User: How can a nanobody grip a helical surface where exposed leucine, isoleucine and methionine lie among charged side chains? The target is a DUF7674 domain-containing protein from Chitinophagaceae.

Target: MITRYEVPVLLKATIPDLQQTCMPAKASLEIYVAMNSFTDLTRHAVEDHNMNLAKRCFTLAEKLYREGDSLVKLLIENCFVYSFSLFMPKDRHEMLIVESMIPASLYNLYVKQVSASGC

Starting nanobody: QVQLVETGGGLVQAGGSLRLSCAASGNISSIGVMGWFRQAPGKQRELVAAINVYLRTSYADSVKGRFTISRDNTKGSVYLQMNSLKPEDTAVYYCAAESVDDNFYTSYYWGRGTQVTVSS

Co-folded model of the target and the binder:
Amino acid sequence: MITRYEVPVLLKATIPDLQQTCMPAKASLEIYVAMNSFTDLTRHAVEDHNMNLAKRCFTLAEKLYREGDSLVKLLIENCFVYSFSLFMPKDRHEMLIVESMIPASLYNLYVKQVSASGC
Amino acid sequence: QVQLVETGGGLVQAGGSLRLSCAASGNISSIGVMGWFRQAPGKQRELVAAINVYLRTSYADSVKGRFTISRDNTKGSVYLQMNSLKPEDTAVYYCAAESVDDNFYTSYYWGRGTQVTVSS
Repeated sequence: MITRYEVPVLLKATIPDLQQTCMPAKASLEIYVAMNSFTDLTRHAVEDHNMNLAKRCFTLAEKLYREGDSLVKLLIENCFVYSFSLFMPKDRHEMLIVESMIPASLYNLYVKQVSASGC
Repeated sequence: QVQLVETGGGLVQAGGSLRLSCAASGNISSIGVMGWFRQAPGKQRELVAAINVYLRTSYADSVKGRFTISRDNTKGSVYLQMNSLKPEDTAVYYCAAESVDDNFYTSYYWGRGTQVTVSS
């Protein structure tokens, strides 16, 4: 199990671009800053057509969702996956490519969120 | 490594139909998007239709409503049903696949192509 306290270090070790993330003074807040930075990096990777980085981010997010503690799982679903609707490419072909890089467990969460929003 | 083999091309009268098939073999689990491109003599190769692992699709405007792409993820096959064919659809049709391997390198694979000829 990956605890909420391990995630900031794990992210920085796995994705070097996150090493510049400043952490808050309270250790209990580090997971929120780390998750937001990770989400922002993933969004930028998609927007900049950096498919290698985007695939690495989606793969790591799936690992965190599968092996994380209850807060880590909650943040992957409600912060990371929730952001997908904000950065999906408008070009239809590019959207198909990005969708194909999302692991099935995270894609299912995303589809549920889009369906639940209705209207 | 992925190999793509197209079948189903041929000669057909305008208004007719053809069904193209593409079989993928090799490391097919890494293939995220498959599709069809076409190239007429003297023209650039153009995207006709694409489909991803979640069966989401995209079509060129010139074929919307006439062509249907489908995919069997279990077999690693993609199909293009071409209805209401026009002489302007005459081209070599290429199956294409896009994958990201275990080292996160994007690779593009192409079939040899199959000729579709639509007579007036």

Advisor: It has to cover the greasy groups while leaving nearby charges paired or in water. The structures and outcomes here are all predictions, with no measurements behind them. Numbering is sequential along each chain, not an antibody scheme. Every swap is made in the parent, the best binder so far.

User: What happens with V33T, R56E and Y105M?

Advisor: Binder V33 rests on target I97, binder R56 forms a salt bridge with target E99, and binder Y105 grazes target N52. The modelled interaction gets much weaker, leaving no reliable pose. Charge reversal beside target E99 is a plausible cause, though not isolated.

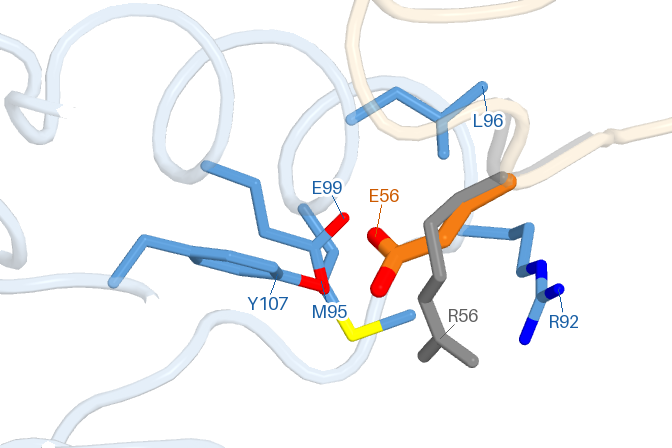
R56E overlaid on the parent's pose near target R92 and E99, with the old side chain gray, the new orange and target residues blue. Only one of the repeated predictions is pictured each time, with dashes for its possible hydrogen bonds; the text follows the consensus of the predictions, so the two can differ.

User: And V100I with T106L?

Advisor: In CDR3, V100 leans on target K55 and T106 skims target M51. The modelled interaction gets stronger, making this the parent. Binder I100 also reaches target M101, while L106 stays peripheral. The extra methylene at 100 may bury more nonpolar surface, but either swap could contribute.

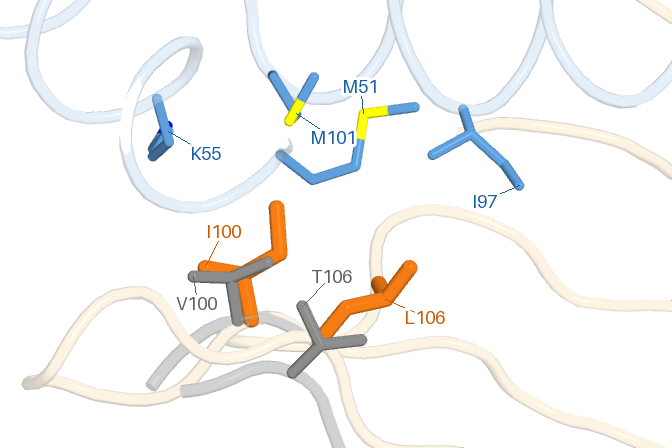
V100I and T106L with target M51, K55, I97 and M101.

User: What about V33I and I51L?

Advisor: Binder V33 sits against target L96 and I97, and binder I51 hardly meets that leucine. The modelled interface deteriorates sharply. I33 adds contact with target H93, while binder F104 leaves target R56. These contacts do little to explain so large a loss.

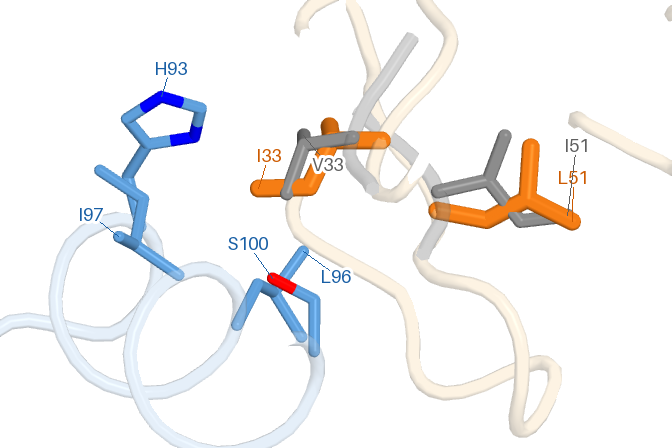
V33I and I51L beside target H93, L96, I97 and S100.

User: How do G32H and T57V fare?

Advisor: Binder G32 brushes target S100, and the backbone of binder T57 hydrogen-bonds to target R92. The pair is expected to hurt badly. H32 bonds to target S100, but the R92 bond disappears. Since valine has the same backbone groups, CDR2 may have shifted.

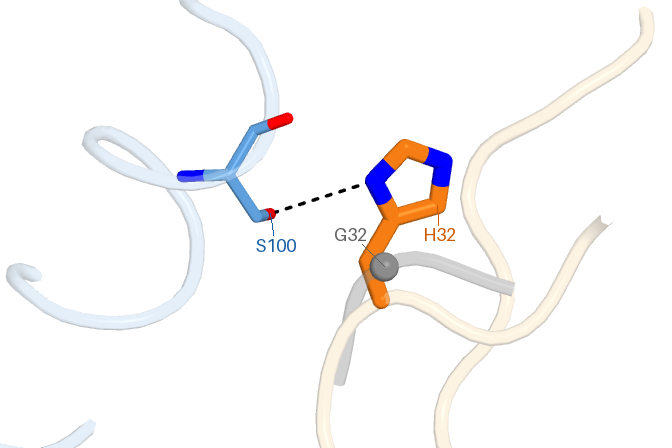
G32H next to target S100.

User: What do A50P and F104Y do?

Advisor: Binder A50 lightly touches target H93 and L96; binder F104 lies against target N52, K55 and R56. The modelled interaction weakens. P50 meets target L96, but Y104 loses target R56 and a backbone bond to target N52. Proline might distort its strand, though neither swap is isolated.

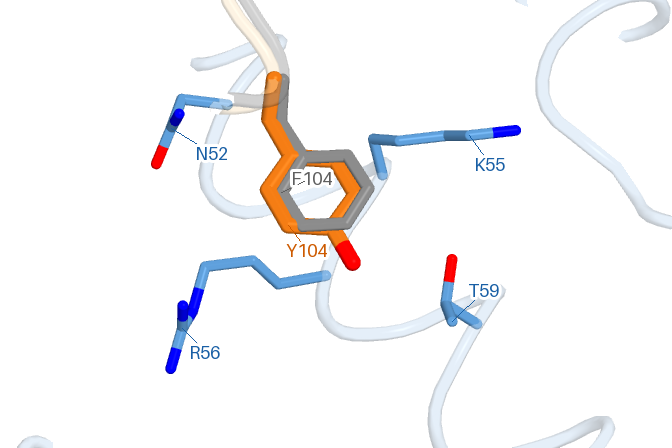
F104Y with target N52, K55, R56 and T59.

User: And G32K with N103S?

Advisor: Binder G32 lies at the edge of target S100, and binder N103 bonds through its backbone to target N52. This variant is expected to hurt. K32 engages target S100, but binder positions 103 and 104 both lose their backbone bonds, suggesting a looser CDR3.

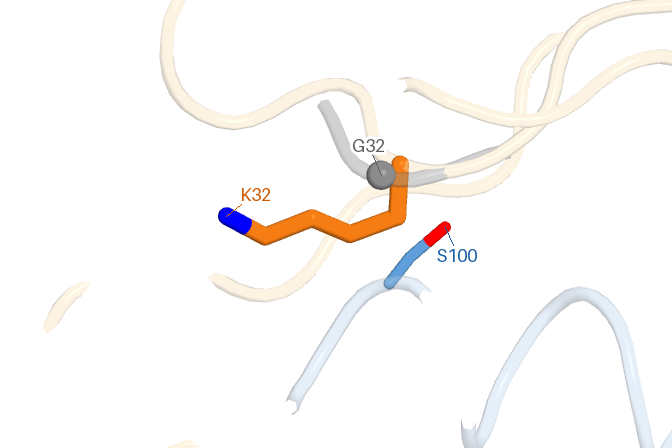
G32K beside target S100.

User: What about E98H alone?

Advisor: Binder E98, in CDR3, hydrogen-bonds to target H93 and touches target I97. The modelled interface improves, and this becomes the parent. H98 keeps only the I97 contact, while binder N103 gains bonds to the target backbone and F104 loses contacts. A largely neutral ring probably suits the greasy isoleucine better than a carboxylate, which is costly to take out of water.

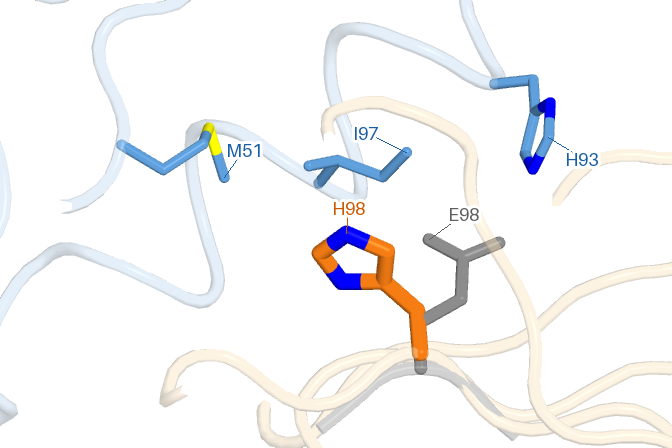
E98H among target M51, H93 and I97.

User: What comes of S58D, H98Y and F104Y?

Advisor: Binder S58 contacts target R92, H98 covers target I97, and F104 now just grazes target M51. Together the swaps are expected to help, and all carry forward. D58 and Y98 keep those partners, and the Y104 backbone bonds to target N52. An acid near arginine and a broader ring on isoleucine both seem favorable, but the credit cannot be divided.

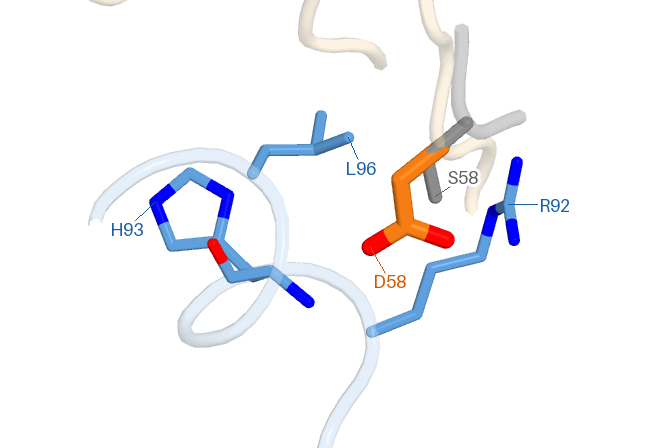
S58D near target R92, H93 and L96.

User: How about N52V, Y54V and I100W?

Advisor: Binder N52 hydrogen-bonds to target L96 and E99, binder Y54 to the backbone of target I102 and A104, and binder I100 touches target K55 and M101. The modelled interaction gets weaker. The pose shifts, with W100 reaching target M51 and S100. Valine side chains cannot supply the lost CDR2 bonds, which may outweigh that gain.

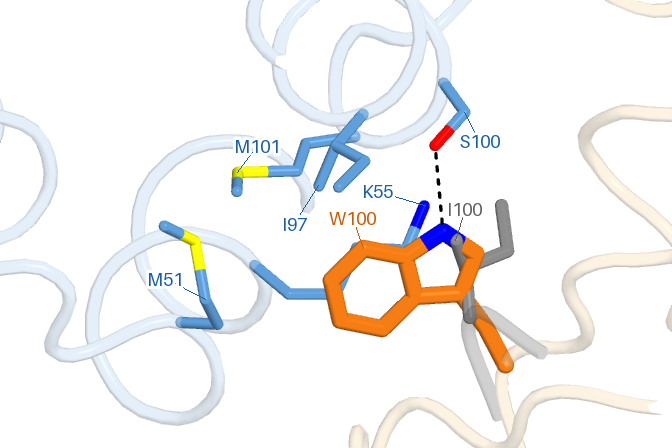
I100W with target M51, K55, S100 and M101.

User: And Y98Q?

Advisor: Binder Y98 lies on target I97. With glutamine, the modelled interface deteriorates. Q98 still touches that isoleucine, but binder I100 and D102 no longer nestle against target K55. The ring probably gives better nonpolar cover and helps position CDR3.

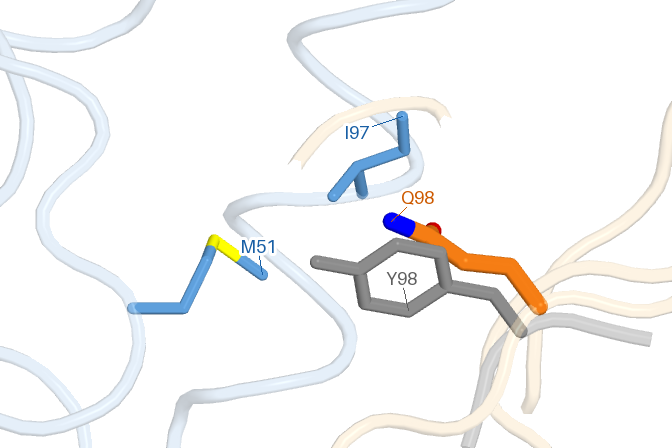
Y98Q beside target M51 and I97.

User: What does Y54R do?

Advisor: Besides bonding to the target backbone, binder Y54 fits against target E99, A104 and Y107. The swap is expected to hurt severely, and no dependable pose emerges. Despite the nearby acid, flexible arginine apparently cannot replace tyrosine's ring and hydroxyl.

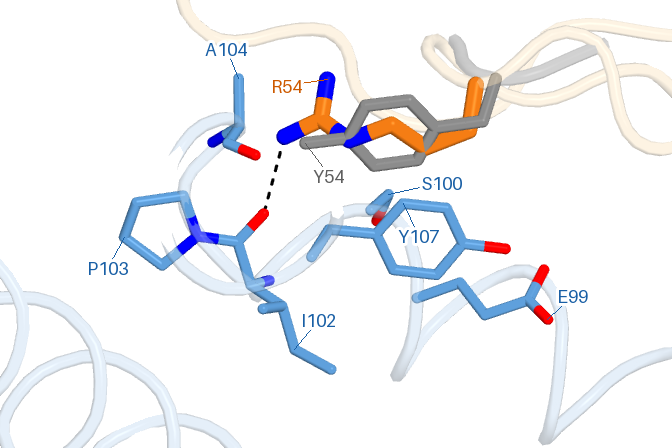
Y54R with target E99, I102, A104 and Y107.

User: And R56K with D102W?

Advisor: Binder R56 pairs with target E99, and binder D102 rests on target K55. The modelled interaction becomes far weaker. K56 makes no salt bridge, while W102 touches target K55 and R56. Positive charge alone may not replace arginine's reach and forked tip, although tryptophan could also disturb CDR3.

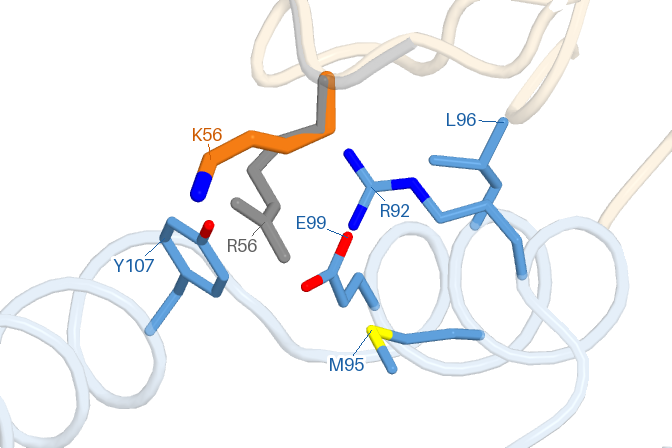
R56K near target L96, E99 and Y107.

User: What about Y98N and I100V?

Advisor: Binder Y98 covers target I97, and binder I100 spans target K55 and M101. The modelled interface deteriorates. N98 keeps its partner, but V100 falls short of target M101. Both smaller side chains likely leave the greasy patch more exposed.

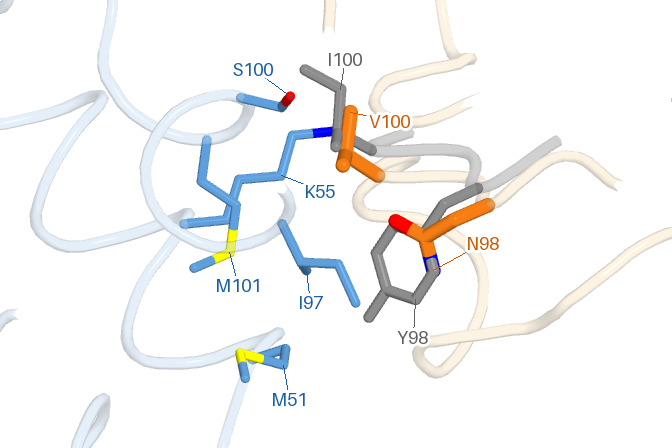
Y98N and I100V with target K55, I97 and M101.

User: How do R56Q and Y105K fare?

Advisor: Binder R56 holds target E99, whereas binder Y105 scarcely meets target N52. A large weakening is predicted, without a trustworthy pose. Every variant replacing binder R56 fares this poorly, which implicates the salt bridge, though each carries other swaps.

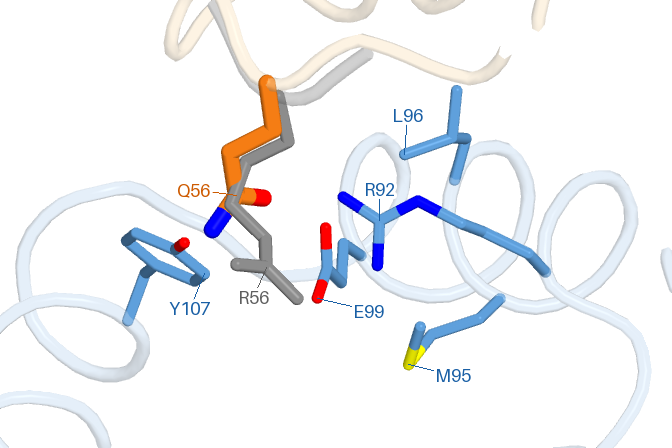
R56Q overlaid on the parent's pose near target R92 and E99.

User: And D102N?

Advisor: Binder D102 leans on target K55. The modelled interaction is essentially unchanged, so the parent stays. N102 keeps that contact and bonds to target N52, while binder I100 loses its backbone bond to target K55. These may offset each other, and the negative charge seems dispensable.

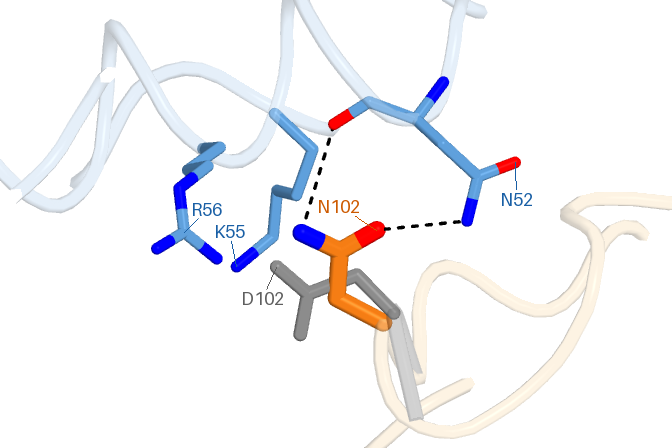
D102N beside target N52, K55 and R56.

User: What happens with V53G?

Advisor: Binder V53 sits against target S100. The modelled interface deteriorates greatly. G53 has no lasting contact, and some CDR3 contacts go too. Glycine probably both leaves a gap and loosens the loop carrying binder Y54.

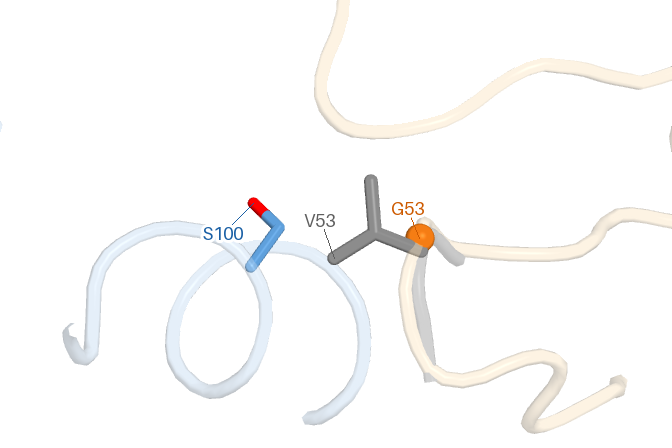
V53G next to target S100.

User: What about D102E?

Advisor: Binder D102 touches target K55, and lengthening it is expected to hurt. E102 finds no stable partner, and binder I100 and L106 lose backbone bonds to the target. With asparagine tolerated, size seems to matter more here than charge.

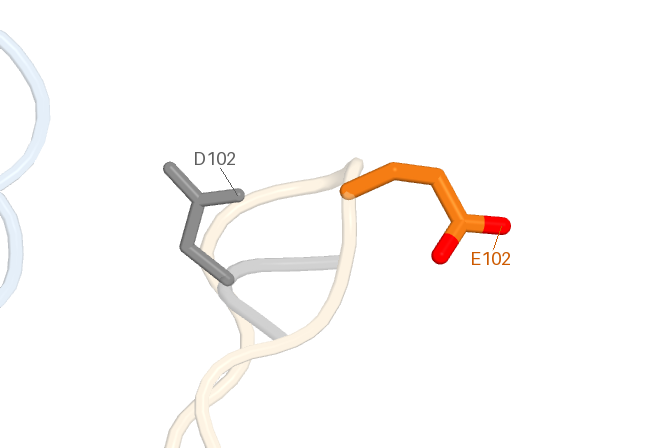
D102E, with the parent overlaid on the variant's pose.

User: And D58E?

Advisor: Binder D58 rests against target R92. The modelled interaction holds about level, and the parent is kept. E58 retains that contact and adds hydrogen bonds to target H93, perhaps offset by the cost of ordering a longer side chain.

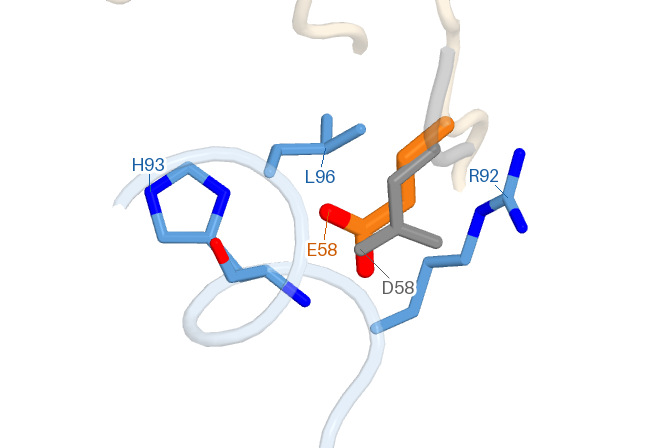
D58E with target R92, H93 and L96.

User: Which design comes out best, and what does this target want?

Advisor: The variant carrying S58D, E98Y, V100I, F104Y and T106L, whose modelled interaction is far stronger than the starting one and whose pose is confidently predicted.

Final nanobody: QVQLVETGGGLVQAGGSLRLSCAASGNISSIGVMGWFRQAPGKQRELVAAINVYLRTDYADSVKGRFTISRDNTKGSVYLQMNSLKPEDTAVYYCAAYSIDDNYYLSYYWGRGTQVTVSS

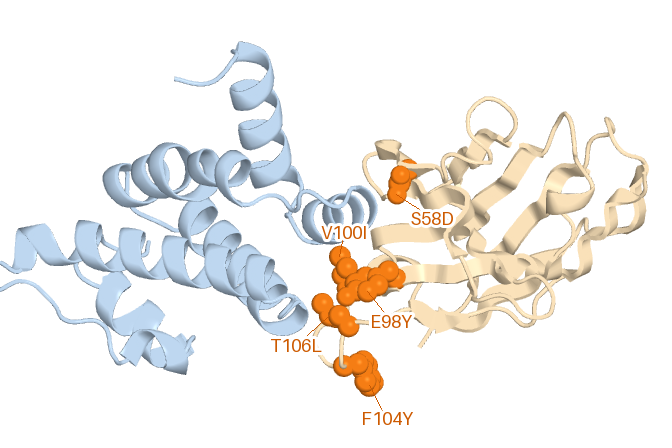
The final complex, with the target pale blue, the binder pale orange and side chains changed from the start as orange spheres.

The predictions favor preserving the binder's CDR2 core: N52 for hydrogen bonds to target L96 and E99, V53 against target S100, Y54 by target A104 and Y107, and R56 paired with target E99. Either acid suits binder position 58, beside target R92.

In CDR3 they favor a ring at 98 over target I97, isoleucine at 100 reaching target M101, and a short polar residue at 102 beside target K55. Binder Y104 and L106 bond through their backbones to target N52, though neither swap is tested alone.

They argue against glycine at binder position 53, arginine at 54, glutamine at 98 and glutamate at 102. Less certainly, because those swaps come in combinations, they also discourage replacing binder R56, altering V33 or enlarging G32.